Edits to a nanobody directed at a phage VRR-NUC domain protein

Target, a VRR-NUC domain-containing protein from an uncultured Caudovirales phage: MVPVPTSYQAKSDYLQNNLLILRMRESQIQSQIIHWLEKEGWLVVKIIQTNKNGWPDLQIHKLGVTIFIEVKSENGIVSELQRYRHKQLTEAGFFVFITKSLKELQHEFITISEKLRQQRLVGNLN

Starting nanobody (both chains are numbered sequentially, without antibody numbering): QVQLVESGGGLVQAGGSLRLSCAASGSTFLPPQMGWYRQAPGKQRELVAAILLSGTTNYADSVKGRFTLSRDNAKNTVYLQMNSLKPEDTAVYYCNVGASPSYWGQGTQVTVSS

The predicted pose of the binder on its target:
């Protein structure tokens, strides 16, 4: 339950701020993830529609590596079709990560992103 | 250029264990993804296991619980511990660096006798 301020204007500002602080939509989480990955040097592709239903939300590329990311809301579940696509991608040799937040993704990615940023590859991408 | 040197294959009885290793050399680059594939005679090459720099791993369903893939980033080396081996695991095992372009080892034979 959110405390209600005593004045009409303060009440309105307080409610709006609490809704913004306490709740993030999936699209906002996805945008935070895209921004952070781009800042870390990944080429990020947001998938809007493909000929394959259930495809992951994001493909990311860096130094010859492609990784797929499924972004879910707090209460989101991975559908049967999404599970099927994830299995196909895994069998093809790709990694698929499922995340509900930027923090969760960072835990999985901070080491690989940092090491890739520091490296020189065959084909040097300075 | 990356060179991949595989070792640890051989002949083993069913139920036995082998440990494969694959060292990547030829640059200061830490491979972001390394893995093992296998190919039995007359079959397509299939994924066995892959590992990221972070240590996150993926396994083919047929080897889950029996095989463990790990990496030593200081040595640019991955290790595939293969336990509870079955005749169906008989194949040439290939190390792979999942970069563009992909690099493959020459392969090491694993033969599991009944």
């Amino acid at each position: 339950m959110v405390p209600v301020p005593t004045s009409y204007q303060a009440k309105s500002d307080y409610l709006q701020n609490n809704l913004l602080i306490l709740r993030m939509r999936e699209s906002q989480i996805q945008s935070q993830i895209i921004h952070w990955l781009e800042k870390e040097g990944w080429l990020v592709v947001k998938i809007i529609q493909t000929n394959k239903n259930g495809w992951p939300d994001l493909q990311i590329h860096k130094l010859g590596v492609t990784i797929f990311i499924e972004v879910k809301s707090e209460n989101g579940i991975v559908s049967e079709l999404q599970r099927y696509r994830h299995k196909q991608l895994t069998e093809a040799g790709f990694f698929v990560f499922i995340t509900k937040s930027l923090k969760e993704l960072q835990h999985e990615f901070i080491t690989i992103s940092e090491k890739l940023r520091q490296q020189r590859l065959v084909g040097n991408l300075n | 250029q990356v060179q991949l040197v595989e070792s640890g294959g051989g002949l083993v009885q069913a139920g036995g264990s082998l440990r494969l290793s694959c060292a990547a050399s030829g640059s200061t680059f830490l491979p972001p993804q390394m893995g093992w594939y296998r190919q039995a005679p007359g079959k397509q090459r299939e994924l066995v296991a892959a590992i990221l720099l972070s240590g996150t791993t993926n396994y083919a369903d047929s080897v889950k619980g029996r095989f463990t893939l790990s990496r030593d980033n200081a040595k640019n080396t991955v290790y595939l511990q293969m336990n509870s081996l079955k005749p169906e695991d008989t194949a040439v095992y290939y190390c792979n660096v999942g970069a563009s372009p992909s690099y493959w080892g020459q392969g090491t034979q694993v033969t599991v006798s009944s």

All structures and binding effects described here were predicted by computation, and none was measured.

Design 1. The edits A50I, L52M and N58D, made together in CDR2 of the starting nanobody, were predicted to be harmful. All three original side chains had rested against target F95, with L52 also reaching target F97 and I112. The variant could not be placed reliably on the target. Added bulk or charge around F95 may have been responsible, but the edits were not separated. The starting sequence remained the working design.

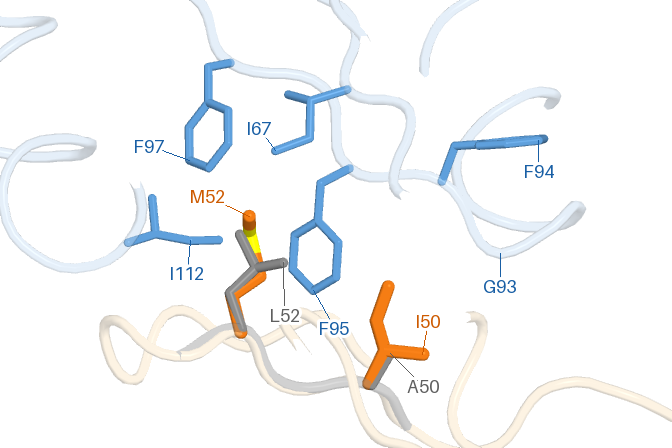
L52M and A50I near target F95, F97 and I112, with old side chains in gray, new ones in orange and target residues in blue. These views use one predicted model apiece and draw its polar contacts as dashes; only those that persist from model to model count as bonds in the text.

Design 2. Combining P32F (CDR1), L53I (CDR2) and A99T (CDR3) increased predicted affinity. Proline 32 had met target V65 and L116, and phenylalanine extended this to W42, I67 and I112, plausibly filling the hydrophobic patch better. Binder T99 formed a hydrogen bond to the backbone of target G64, which alanine had only grazed. Binder I53 kept target K115 but gave up I112 and L116. Elsewhere, binder N58 gained a hydrogen bond to the target F94 backbone, and binder L52 lost target I112. No edit could be credited individually, and all three entered the working design.

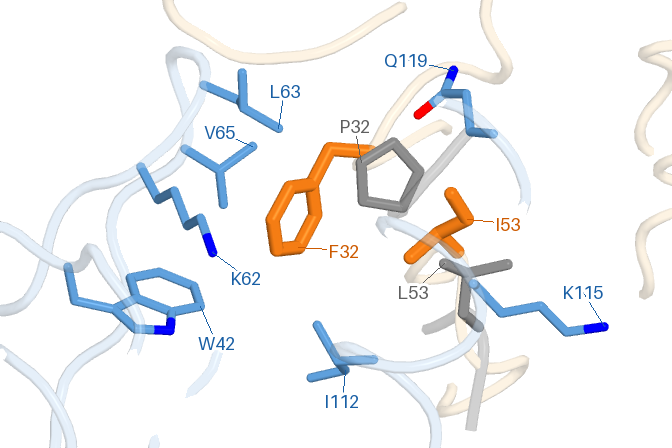
P32F and L53I with target W42, V65, I112 and K115.

Design 3. L52N in CDR2 was predicted to be strongly deleterious. The leucine had lain against the rings of target F95 and F97, and without it no dependable complex emerged. Asparagine is similar in size but polar, which suggested that this aromatic surface needed a nonpolar partner.

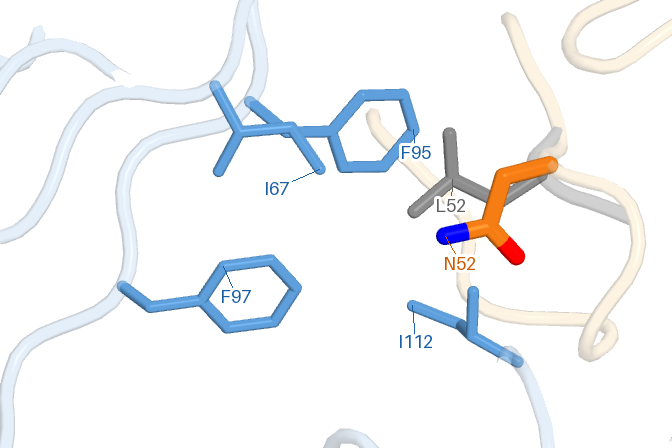
L52N beside target F95 and F97.

Design 4. With F29L in CDR1, predicted affinity decreased sharply. The phenylalanine had contacted only target Q119, yet the variant's binding position was uncertain. So small a contact did not readily explain the loss, and the ring may also have supported the shape of CDR1.

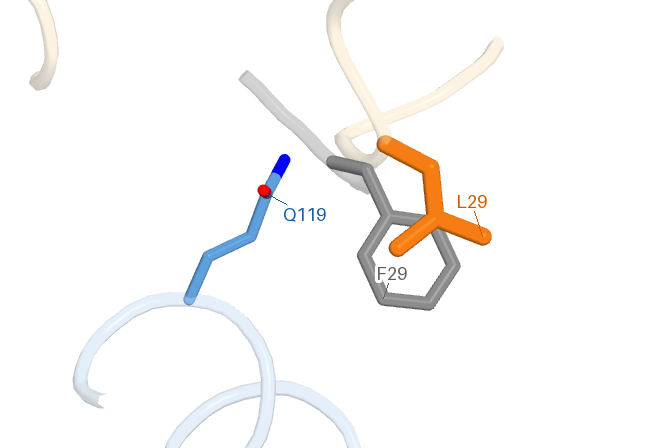
F29L beside target Q119.

Design 5. F29Q and F32M in CDR1, together with A50M in CDR2, had a large negative predicted effect. The edits removed the rings facing target Q119 and the hydrophobic patch around target V65, and lengthened the side chain next to target F95. No reliable arrangement was found. Any of the three could have contributed, and position 29 had already appeared sensitive in design 4.

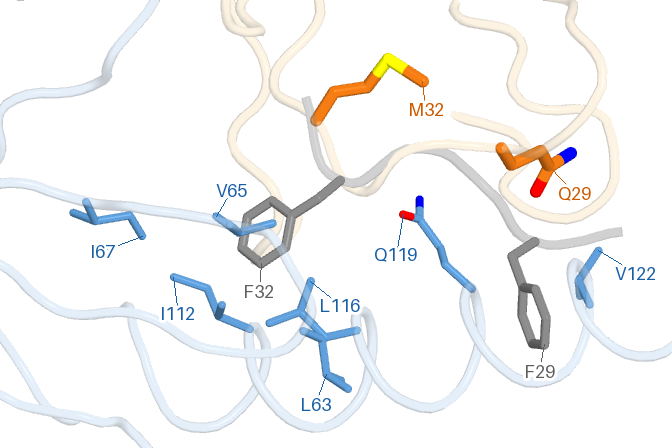
F32M and F29Q with target V65, I112, L116 and Q119.

Design 6. The single edit L52D was predicted to be very harmful. It put a carboxylate where leucine had covered target F95 and F97, and the model no longer settled on a binding mode. Burying a charge against aromatic faces is generally costly, and the result agreed with that for asparagine.

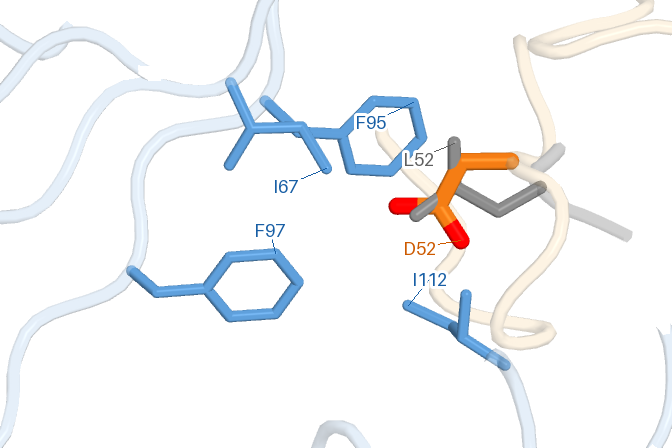
L52D near target F95, F97 and I112.

Design 7. S54A in CDR2 lowered predicted affinity greatly. The serine had sat against target T111 and I112, whereas the alanine variant had no well-defined placement. These contacts did not explain why losing a hydroxyl mattered so much. A role for serine in shaping the CDR2 turn was one possibility.

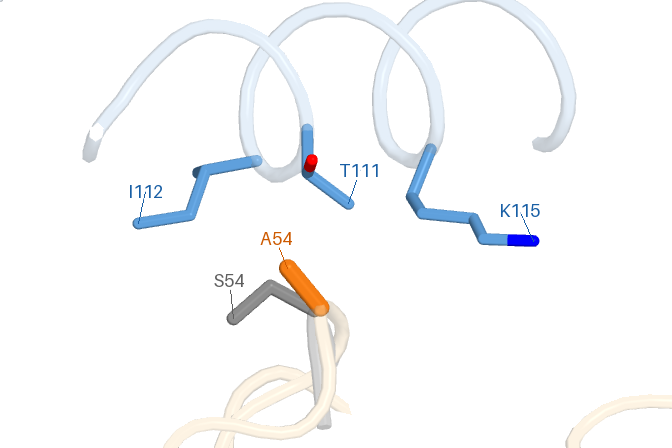
S54A beside target T111 and I112.

Design 8. The predicted effect of L30I (CDR1), S54N and T57I (both CDR2) was strongly negative. Previously, the backbone of binder L30 had hydrogen-bonded to target Q119, binder S54 had met target T111 and I112, and binder T57 had brushed target F95. The variant gave no trustworthy complex. This fitted a sensitivity at position 54, although the other edits could not be excluded.

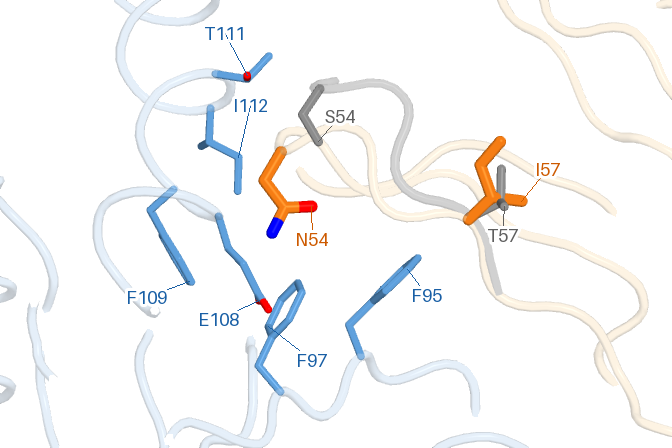
S54N and T57I with target F95, F97, T111 and I112.

Design 9. P31A in CDR1 was predicted to be highly beneficial. Proline had made only marginal contact with target Q119, while alanine formed a backbone hydrogen bond to it. Replacing proline frees a backbone NH and relaxes the loop, either of which could have helped. Binder I53 also gained contact with target L116 and Q119. The benefit came despite binder F29 and L30 losing their interactions with Q119, binder F32 leaving target I67, and binder D61 approaching the like-charged target E91. A31 was retained in the working design.

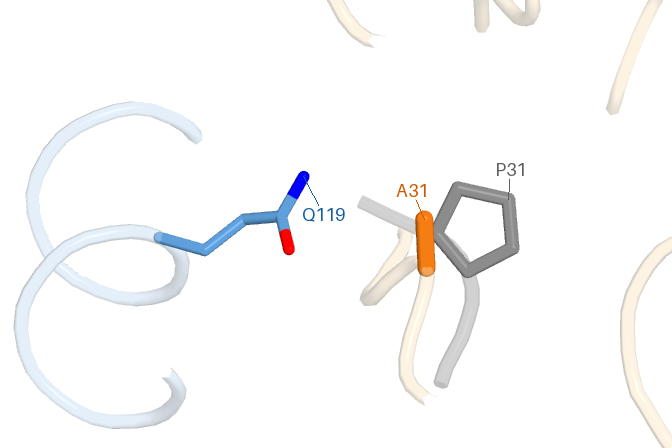
P31A beside target Q119.

Design 10. Predicted affinity fell steeply when A31L, L52A and T99G were combined, one in each CDR. The original residues had supplied, respectively, the backbone hydrogen bond to target Q119, the cover over target F95 and F97, and the hydrogen bond to target G64. The variant could not be positioned with confidence. Earlier results made position 52 a suspect, but the combination did not isolate it.

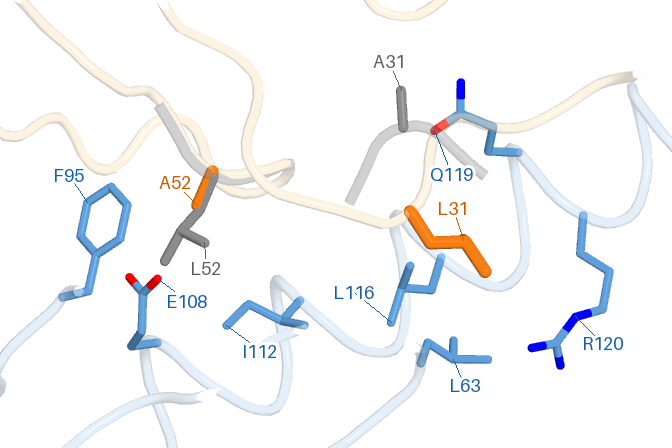
L52A and A31L with target F95, I112, L116 and Q119.

Design 11. On its own, L52A was predicted to be severely deleterious. Again no credible complex was obtained, so this edit was sufficient for a loss like that of design 10. Alanine is nonpolar but was probably too short to span target F95 and F97. Taken with the asparagine and aspartate variants, it implied that both size and hydrophobicity mattered here.

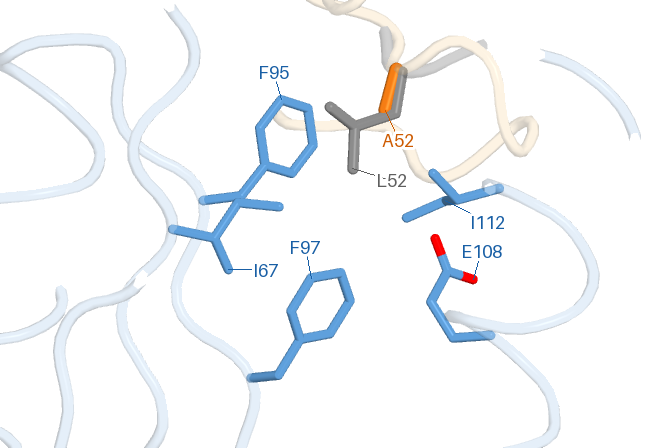
L52A near target F95, F97 and I112.

Design 12. T99A, which restored the starting residue in CDR3, was predicted to be neutral. The threonine's hydrogen bond to the target G64 backbone gave way to light contact with target L63, G64 and V65. A backbone hydrogen bond from binder S100 to G64 also disappeared. These bonds evidently added little net benefit, perhaps because water could replace them. The working design kept T99.

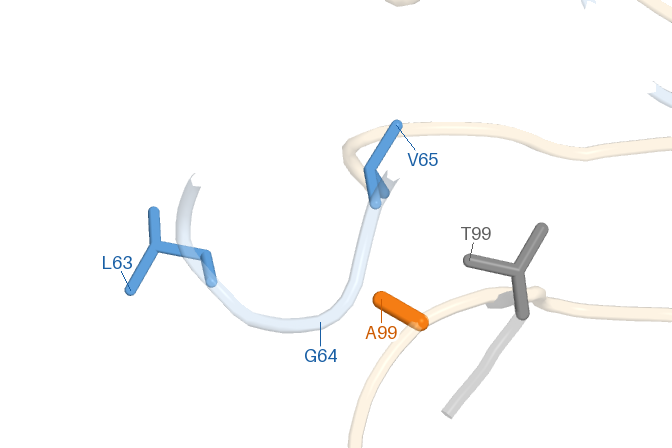
T99A with target L63, G64 and V65.

Design 13. L30R in CDR1 had a positive predicted effect. Leucine had only skimmed target L63, L116 and Q119, whereas arginine lay firmly against L63. The long aliphatic part of its side chain may have provided the better fit, enough to offset the nearby positive charge of target R120. R30 was carried into the working design.

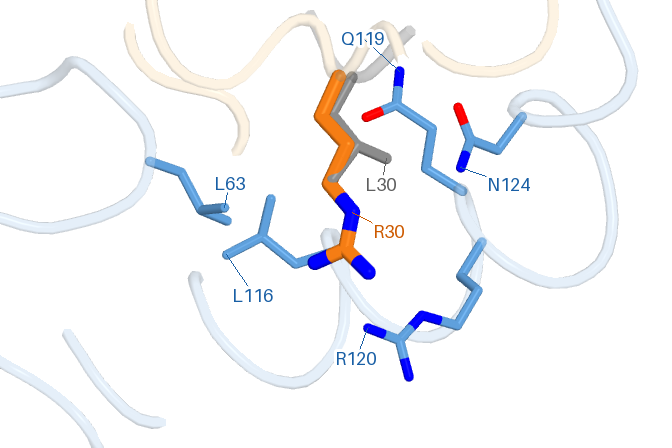
L30R with target L63, L116, Q119 and R120.

Design 14. G26R (CDR1), T56S (CDR2) and G98Y (CDR3) together were predicted to be very harmful. Position 26 had no persistent target contact before or after. Binder S56 kept the hydrogen bond to target E108 and the contact with F97 but, lacking threonine's methyl group, lost F95. Binder Y98 made only glancing contacts, adding target T66 and F94 to G64 and V65. The backbone hydrogen bonds from binder A31 to target Q119 and binder S100 to target G64 were lost. Replacing the glycines may have shifted the loops, though no single cause was established.

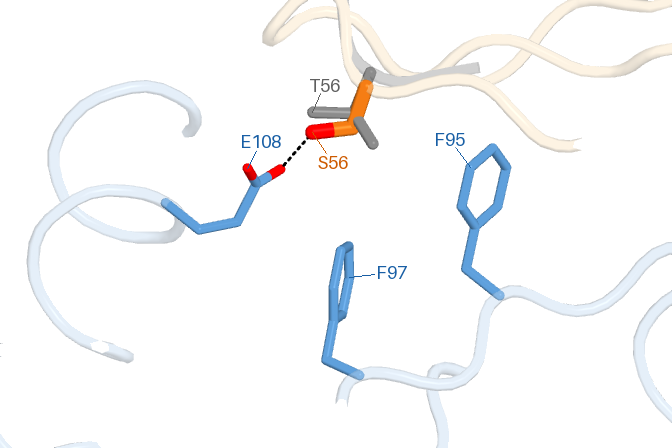
T56S with target F95, F97 and E108.

Design 15. A50W in CDR2 brought a large decrease in predicted affinity. Alanine had fitted against target F95, and the tryptophan variant found no convincing placement. The indole ring probably demanded more room than was available, consistent with the losses in the combinations carrying isoleucine or methionine here.

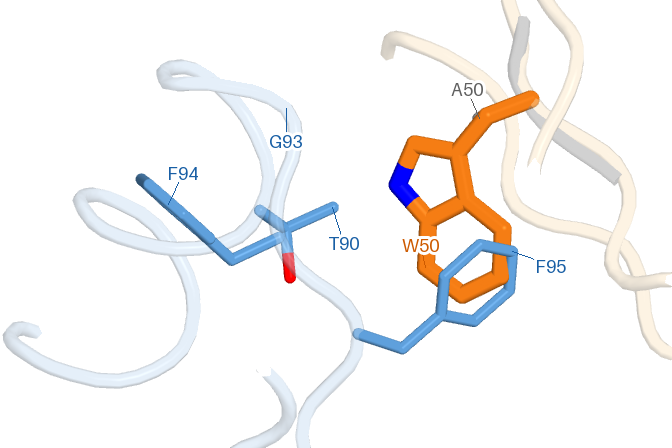
A50W with target T90, G93, F94 and F95.

Design 16. N58Q in CDR2 was predicted to be deleterious. Glutamine preserved the asparagine's contacts with target T90 and F95 and added a hydrogen bond to the target F94 backbone. The contacts therefore did not account for the decline, although ordering a longer side chain may have carried a cost.

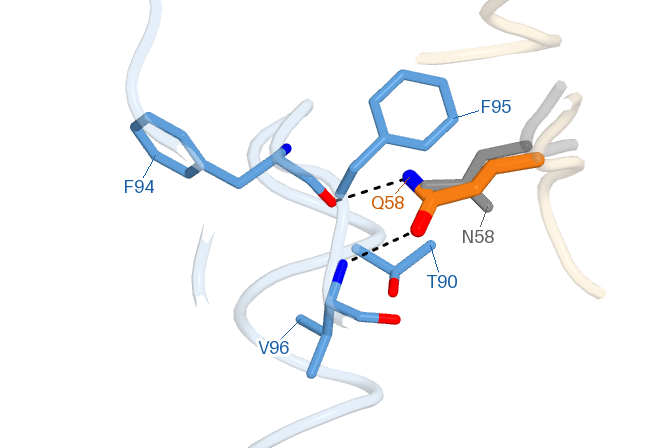
N58Q with target T90, F94 and F95.

Design 17. For F32D in CDR1, the predicted effect was large and negative. In the working design, the ring nestled among target W42, K62, L63, V65, I112 and L116. With aspartate, the complex could not be modelled reliably. A short, charged side chain presumably left this mostly hydrophobic pocket unfilled, and target K62 did not appear to compensate.

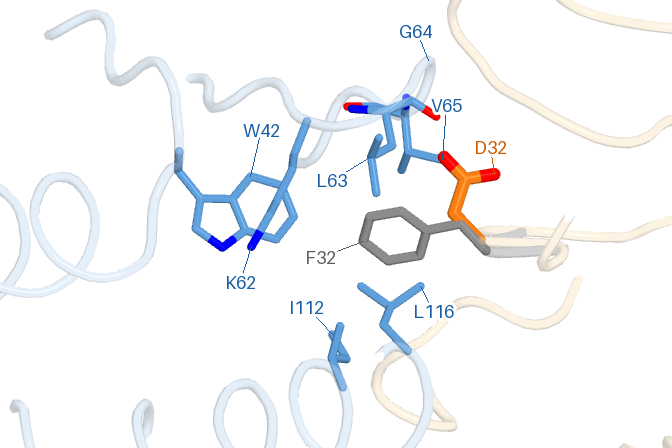
F32D with target W42, K62, V65, I112 and L116.

Design 18. The combination of F32T (CDR1), A50W and T56Y (both CDR2) was predicted to be highly deleterious. It shrank the residue in the target W42 pocket, enlarged the one facing target F95, and replaced the threonine that touched target F95 and F97 and bonded to E108. The binding mode was unresolved. Because A50W alone had caused a large loss, little could be inferred about the other two edits.

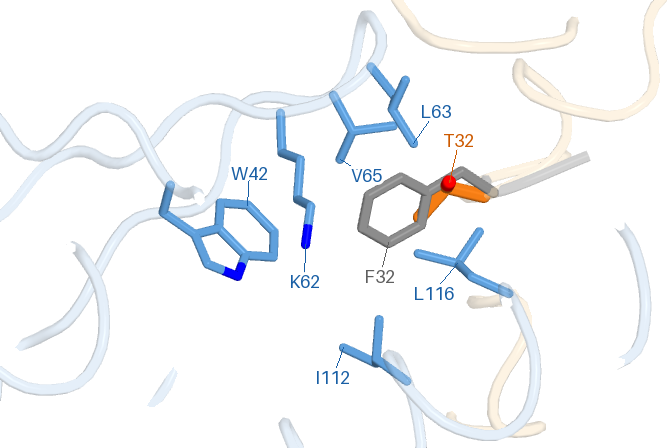
F32T with target W42, V65, I112 and L116.

Design 13 was the best overall. It carried L30R, P31A, P32F, L53I and A99T, had a confidently modelled interface, and was predicted to bind much more strongly than the starting nanobody.

Final sequence: QVQLVESGGGLVQAGGSLRLSCAASGSTFRAFQMGWYRQAPGKQRELVAAILISGTTNYADSVKGRFTLSRDNAKNTVYLQMNSLKPEDTAVYYCNVGTSPSYWGQGTQVTVSS

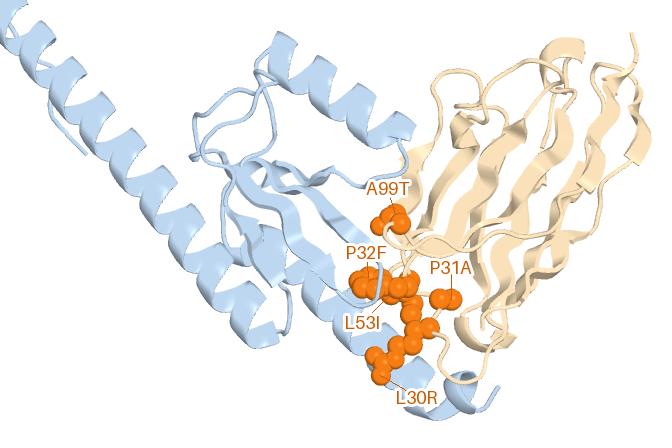
The final complex, with the target in pale blue, the binder in pale orange and side chains that differ from the start as orange spheres.

The predictions favored a binder that covered two hydrophobic areas of the target. The pocket around target W42, V65, I112 and L116 was best served by phenylalanine at binder position 32. The surface formed by target F95 and F97 called for leucine at 52, with a small alanine at 50 and threonine at 56 alongside. Binder I53 lay along the target helix from I112 to Q119, and binder R30 rested against target L63.

Around these areas, the predictions favored alanine over proline at binder position 31, with its backbone bonded to target Q119, and serine at 54, which in the final model joined binder T56 in hydrogen bonding to target E108. Binder Q33 bonded to the target G93 backbone and binder D61 paired with target K87, but neither was tested by an edit. Keeping binder F29 and N58 was favored, while position 99 accepted threonine or alanine. The changes to avoid were polar, charged or small residues at 52, aspartate at 32, and bulk at 50. An extra hydrogen bond did not by itself ensure higher predicted affinity.